A helical surface that displays aromatic rings beside acidic side chains, with basic loops nearby, poses a double problem: a partner must cover the nonpolar groups while compensating any charges it deprives of water. Such a site, on a polymerase nucleotidyl transferase domain-containing protein from Bacteroidota, was the target of a nanobody design. All structures and binding effects described here were predicted by computation, not measured in a laboratory.

Target sequence: MKEIQKHQEDIVAACKKYKVSSLYAFGSVTREDFSKQSSDIDLLVVFQPIDLLDYSDNYFDLLFVLQGIFNRKVDLVTEKSLKNPYFIEEINKTKQLIYAEAS

Starting nanobody: QVQLQESGGGLVQAGGSLRLSCAASGRTSRPQGMGWFRKAPGKEREFVAAIRLNYGREYYADSVKGRFAFSRDNAKNTVYLQMNSLKPEDTAVYYCVAVYFDDDDDYYYGFPDYWGQGTQVTVSS

Structure prediction before any mutation:
Amino acid sequence: MKEIQKHQEDIVAACKKYKVSSLYAFGSVTREDFSKQSSDIDLLVVFQPIDLLDYSDNYFDLLFVLQGIFNRKVDLVTEKSLKNPYFIEEINKTKQLIYAEAS
Amino acid sequence: QVQLQESGGGLVQAGGSLRLSCAASGRTSRPQGMGWFRKAPGKEREFVAAIRLNYGREYYADSVKGRFAFSRDNAKNTVYLQMNSLKPEDTAVYYCVAVYFDDDDDYYYGFPDYWGQGTQVTVSS
């Protein structure tokens, strides 16, 4: 989580700009053994209710902004992944909230 | 089958310039974005730069901001990365990456991205 906290202000600004409802970290970035440049950043995003055209643009713009913030590959998964019990179990083991909208 | 053709690497002295190119083919749809990652010896891959192909918005890692810039050839489906003021720490294999939107699966293990074979950039001091 130190890598996430280091960039908290920039991450919050990106989430507001791209209409994110909530953003979570999971996997190795949440552990103390996350070190150096050895691991990708695993994030789960939930968007506010937005139309389909905005969804695609917001997803990819958010992805690229986050990769610029972290200076490493980001695996940005969506709530579609929550239909897969395998992903739900993995995410729930380590999931930590980064951002939630104020409503 | 998506294919990425990279070129433009080589050996250059510090302060010099190189121009990398990448062309994506093999799908009828255009990528949502293209960009570059690099891998230096003893390090994991790091993000360098990316461009949104629909709007032309550009993203850069802080370490390259102001020195690297995208350009596009409108007559060709190719993106270019102009690398100026090169430093020895820019030495790496540079990989082109193309990212596509694919929403036809009920679950999603990873992000559909495609990688080139890499081109070596070596900056001598």

Residues were numbered sequentially along each chain, not by an antibody scheme. In the starting model, the binder's CDR2 loop faced target D57, D61 and F64, its CDR1 and CDR3 loops converged on target F60, and its framework lay against the target stretch from Q67 to K73. Every mutation was made in the binder, and each mutant was built from and compared with the best design so far.

The R52Q mutant was predicted to bind more strongly than the starting design. In CDR2, arginine had formed salt bridges with target D57 and D61 and touched F60 and F64; the shorter, neutral glutamine hydrogen-bonded to D57 and still met F64. Binder R57 also moved away from the like charge of target K17, so adjustments nearby may have outweighed the lost ion pairs. R52Q was carried forward.

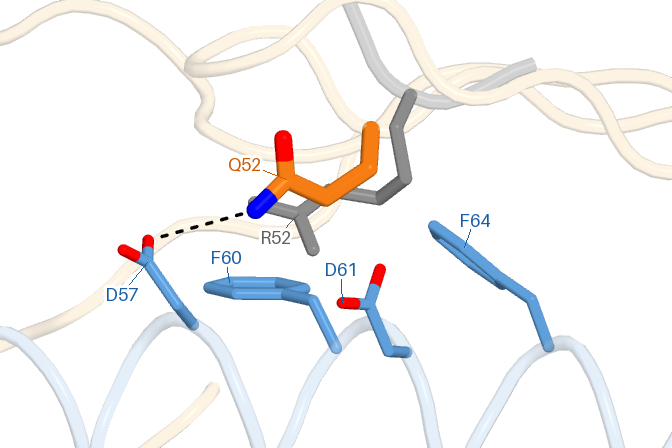
R52Q is shown with the old side chain in gray, the new one in orange, and target D57, F60, D61 and F64 in blue. In every panel, a dashed line is a polar contact in that particular model; some don't hold up in repeat predictions, and the text doesn't count them.

When D113E was introduced, predicted binding improved. This CDR3 residue kept its salt bridge with target K73, although it now approached the like-charged target D75. The extra methylene of glutamate may have allowed a better geometry for the ion pair. D113E was retained.

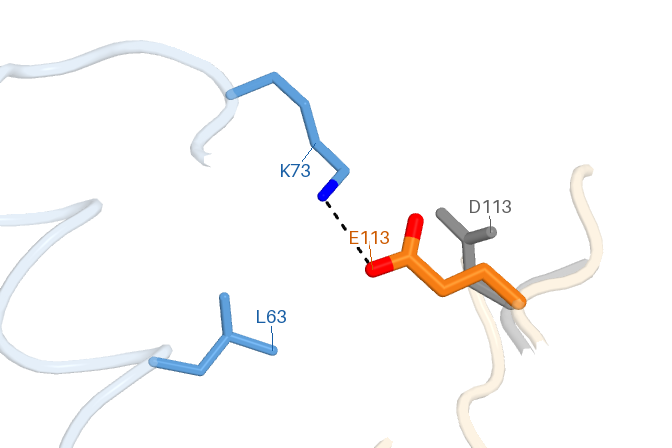
D113E is shown with target L63 and K73.

For Q32Y, computed binding was lower. The CDR1 tyrosine preserved glutamine's contact with target F60 and reached S56, but binder E44 lost its salt bridge to target R72, and binder Y109 its backbone hydrogen bond to target K80. Accommodating the ring may have disturbed the wider fit, and Q32 stayed.

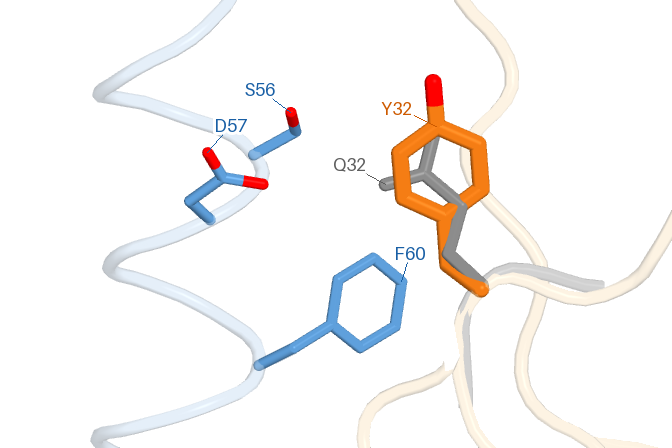
Q32Y is shown with target S56, D57 and F60.

The R57P mutant was essentially unchanged in predicted binding. Arginine and proline alike only grazed target D61, which suggested that this CDR2 side chain contributed little at that stage. The mutation was not adopted.

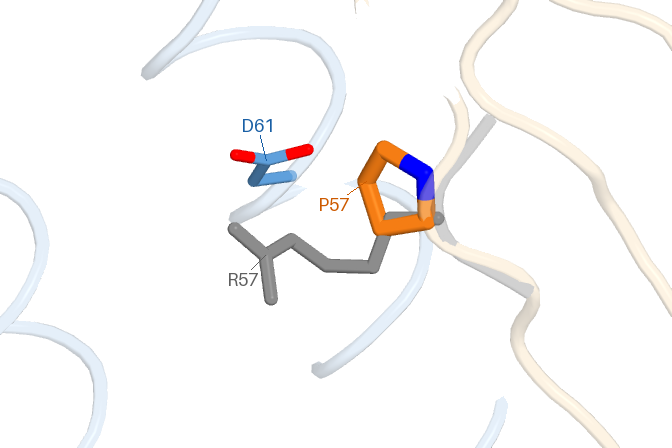
R57P is shown with target D61.

In the D103L mutant, modelled recognition of the target was about equal to that of the best design so far. The CDR3 aspartate had only brushed target L52, and leucine found no lasting partner. Target K83 switched its salt bridge from binder D105 to D104, apparently an even exchange. Aspartate was kept.

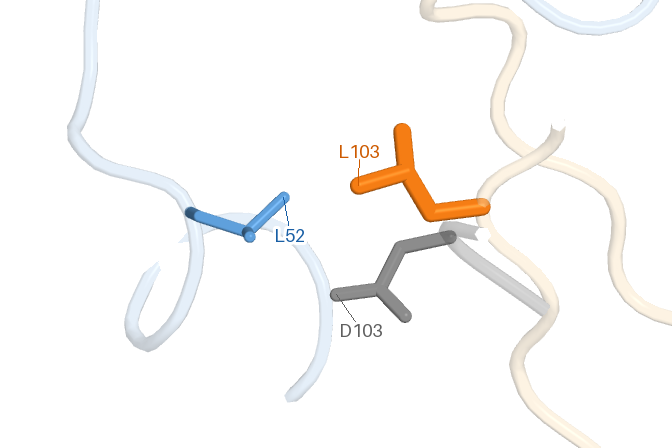
D103L is shown with target L52.

Carrying Q52K, the binder roughly matched the best design so far in predicted binding. Lysine replaced the hydrogen bond to target D57 with salt bridges to D57 and D61, while binder N54 lost its own bond to target D57. Neither lysine nor arginine had therefore beaten glutamine, perhaps because the cost of desolvating a charge offset its attraction. Q52 remained.

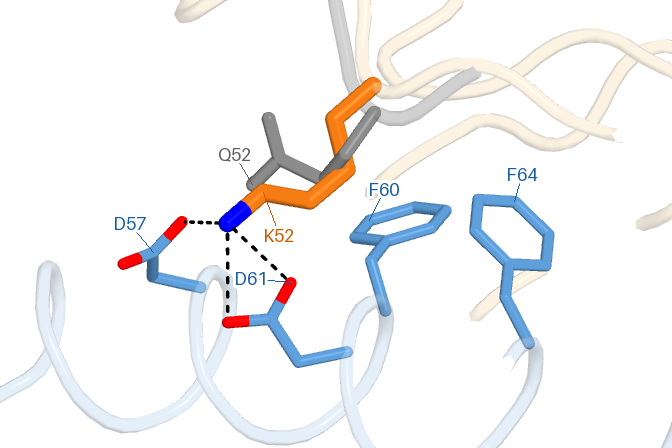
Q52K is shown with target D57, F60, D61 and F64.

The Y109L mutant was assessed next, and its computed binding was weaker. Leucine retained the CDR3 tyrosine's contacts with target L52, Y55 and K80, along with its backbone hydrogen bonds. The salt bridge from binder D105 to target K83 disappeared, but it had done so harmlessly before, so the contacts did not explain the decline. Y109 was kept.

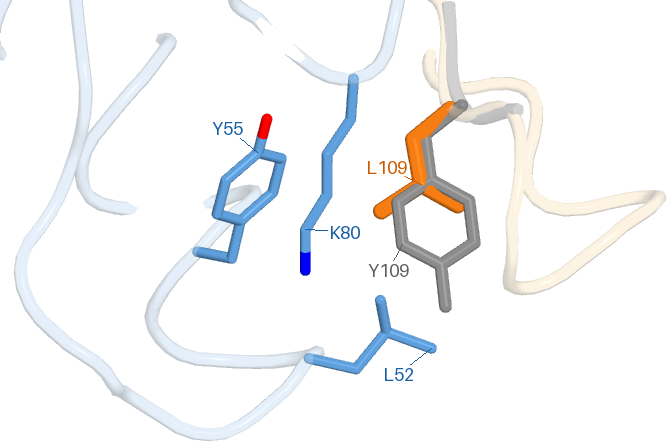
Y109L is shown with target L52, Y55 and K80.

When Y59N was introduced, modelled binding weakened. The CDR2 tyrosine had hydrogen-bonded to target D61 while lying against D61, F64 and V65. Asparagine touched only F64 and was probably too short to serve the acidic and nonpolar neighbors together. The mutation was dropped.

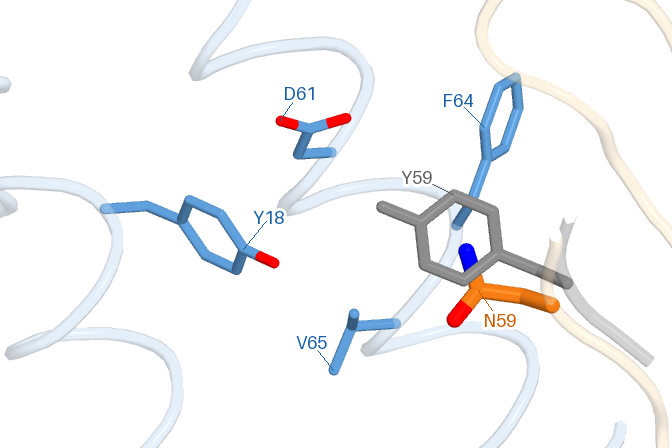
Y59N is shown with target Y18, D61, F64 and V65.

For V99W+D103V, predicted binding was higher. Where valine at CDR3 position 99 had reached only target F60, tryptophan spread across F60, L63 and F64. Binder V103, like the aspartate before it, scarcely met target L52. Fuller coverage of the hydrophobic patch was the likelier explanation, although neither mutation was tested alone. Both were carried forward.

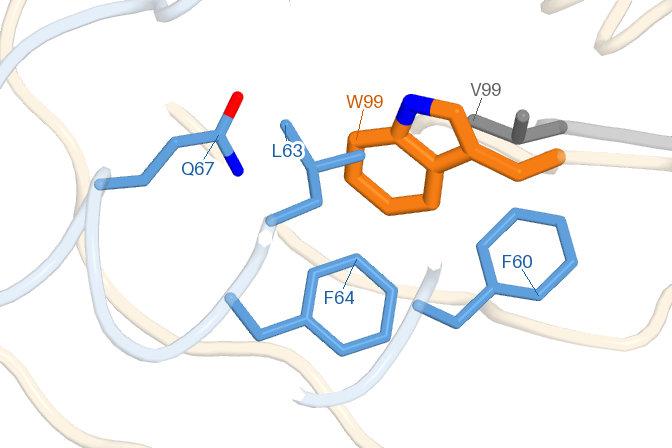
V99W is shown with target F60, L63, F64 and Q67.

In terms of computed binding, the W99F mutant was about unchanged. Phenylalanine covered the same target residues, F60, L63 and F64, implying that a smaller aromatic ring sufficed and the indole nitrogen was dispensable. W99 stayed in place.

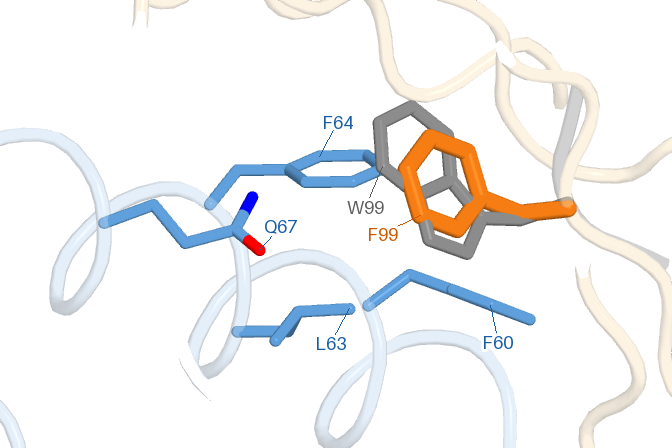
W99F is shown with target F60, L63, F64 and Q67.

In the R57K mutant, predicted recognition was far poorer. By this stage arginine formed a salt bridge with target D61; lysine lost it and sat near the positive target K17. CDR3 also lost contacts with target Y55, L82 and K83. Because proline had been tolerated here in an earlier design, repulsion and wider disturbance seemed a better explanation than the missing bridge alone. R57 was retained.

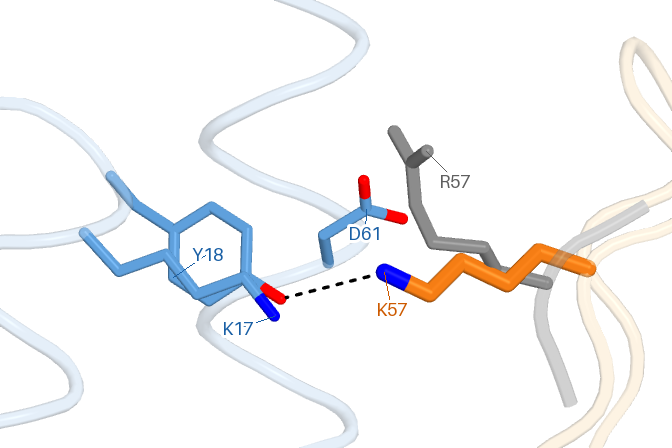
R57K is shown with target K17, Y18 and D61.

With Y59L, the binder fell far short of the best design so far in predicted binding. No reliable bound arrangement emerged, so new contacts could not be assigned. Leucine lacked both tyrosine's flat ring and its means of hydrogen bonding to target D61, either of which may have mattered. The mutant was discarded.

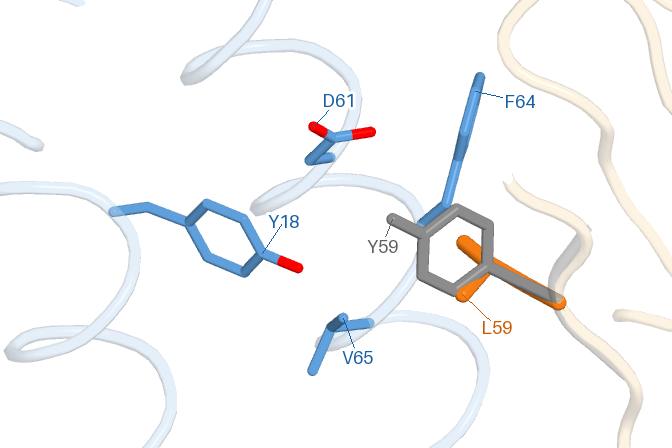
Y59L is overlaid on the earlier design's pose, with target Y18, D61, F64 and V65.

The Y59P mutant was then assessed, and its predicted binding was far weaker. Its placement on the target was also uncertain. Proline removed the side chain that had engaged target D61, F64 and V65, and may have strained the binder's backbone as well. Tyrosine remained.

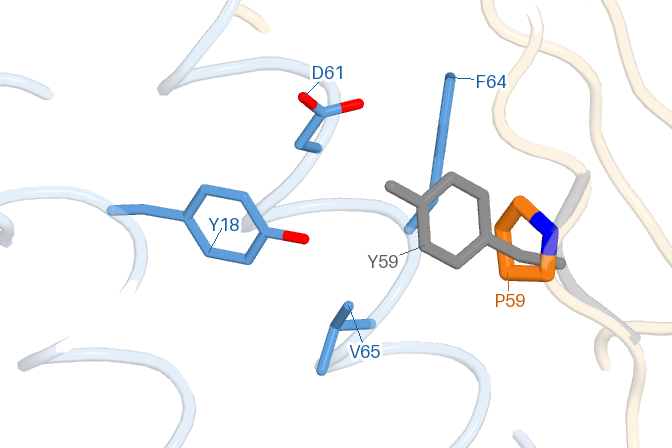
Y59P is overlaid on the earlier design's pose, with target Y18, D61, F64 and V65.

When Y108F was introduced, computed binding was left essentially unchanged. Either ring at this CDR3 position rested against target L82 and K83, so the hydroxyl appeared to add little. Y108 was kept.

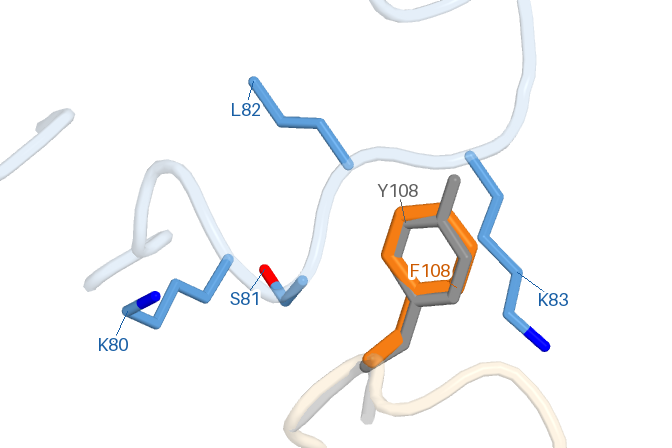
Y108F is shown with target K80, S81, L82 and K83.

For W99V+F101Y, modelled binding was lower. Valine held on to target F60 but gave up L63 and F64, while the new CDR3 tyrosine kept target S56 and F60 but lost L52. This agreed with a benefit from an aromatic residue at binder position 99, though the penalty could not be divided between the mutations. Neither was adopted.

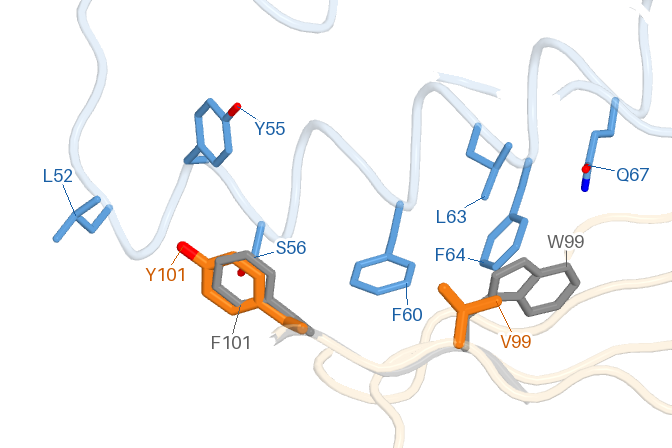
W99V+F101Y is shown with target L52, S56, F60, L63 and F64.

The G33P mutant was severely impaired in predicted binding. The CDR1 glycine had made only glancing contact with target F64. Proline pressed against F60 and F64, but the nanobody shifted, and binder Q32 lost target S56 and F60. New CDR3 contacts evidently did not compensate for what looked like crowding, and glycine stayed.

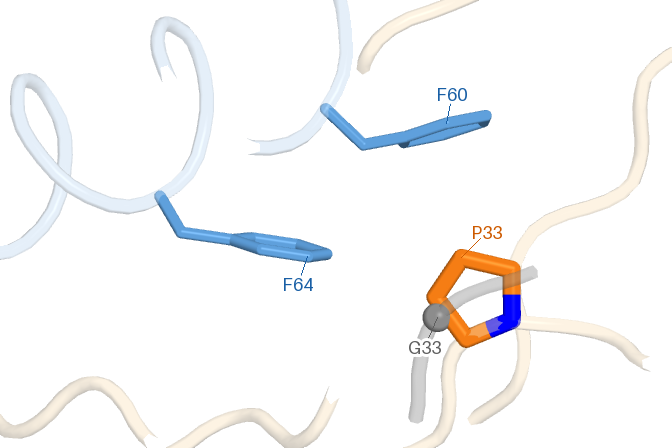
G33P is shown with target F60 and F64.

In the G33M mutant, computed recognition was far poorer, and the binder could not be placed with confidence. A flexible side chain had now fared badly as well as a rigid one, suggesting little spare room beside target F60 and F64, or a backbone shape that depended on glycine. G33 was again retained.

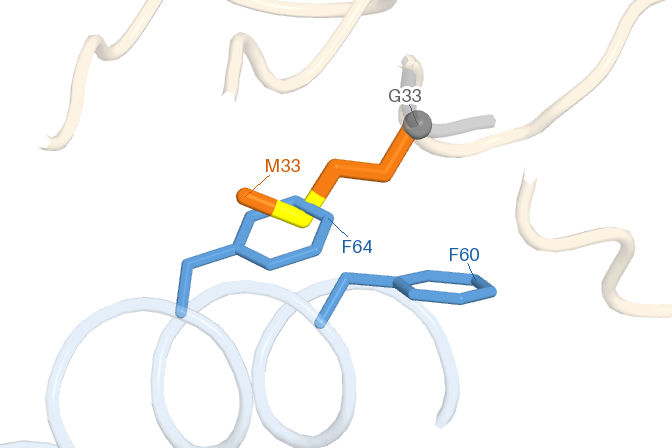
G33M is overlaid on the earlier design's pose, with target F60 and F64.

Bearing Y109F, the binder was predicted to match the best design so far. Phenylalanine preserved the contacts with target L52, Y55 and K80, including the backbone hydrogen bond to K80. Taken with the leucine mutant, this suggested that the ring mattered more than the hydroxyl. The mutation was not carried forward.

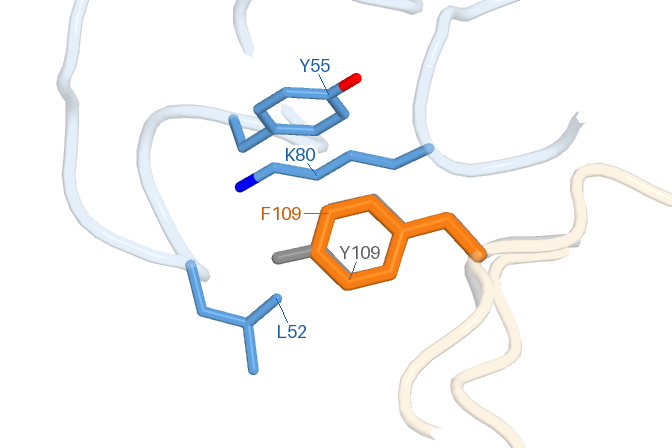
Y109F is shown with target L52, Y55 and K80.

The Y59H mutant had predicted binding on par with that of the best design so far. Histidine lost target V65 but kept the hydrogen bond to D61 and the packing against D61 and F64. Alone among the replacements tried here, it combined an aromatic ring with a hydrogen-bond donor, which plausibly explained why it was tolerated. Y59 was kept.

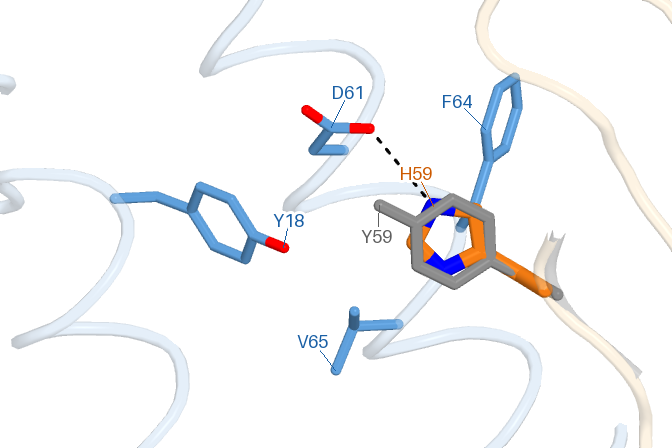
Y59H is shown with target Y18, D61, F64 and V65.

The best design overall was R52Q+V99W+D103V+D113E. It was predicted to bind far better than the starting nanobody, and its interface was modelled with confidence.

Final sequence: QVQLQESGGGLVQAGGSLRLSCAASGRTSRPQGMGWFRKAPGKEREFVAAIQLNYGREYYADSVKGRFAFSRDNAKNTVYLQMNSLKPEDTAVYYCVAWYFDVDDDYYYGFPEYWGQGTQVTVSS

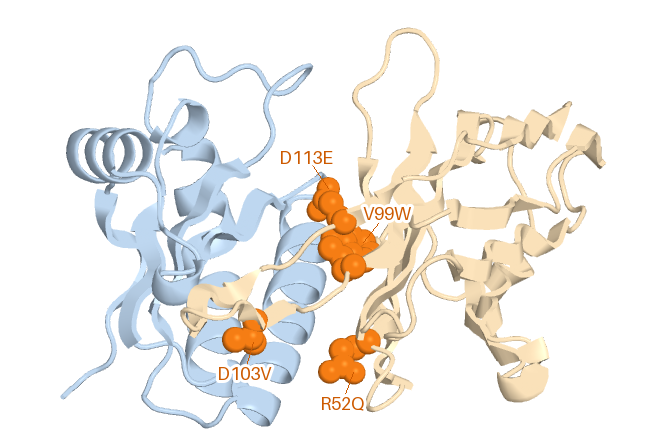
The whole final complex is shown with the target in pale blue, the binder in pale orange, and the side chains that differ from the start as orange spheres.

The predictions favored a binder that covered the target's hydrophobic surface with aromatic rings. Tryptophan or phenylalanine at binder position 99 spanned target F60, L63 and F64, with binder F101 and F111 also meeting target F60. Tyrosine or phenylalanine served at binder position 108, against target L82 and K83, and at 109, against target L52, Y55 and K80. Binder position 59 did best with a ring that could also hydrogen-bond to target D61, either tyrosine or histidine.

Among the binder's polar positions, the predictions favored glutamine or lysine over arginine at 52, facing target D57, and glutamate over aspartate at 113, facing target K73. Binder R57 paired with target D61, whereas binder position 103 hardly engaged the site. Framework residues, including F37, F47 and W115, extended the interface but were never varied. The changes to avoid in the binder were replacing glycine at 33, removing the aromatic ring at 59 or 109, and placing tyrosine at 32 or lysine at 57. In these models, an added local contact did not help when it came with disruption elsewhere in the interface.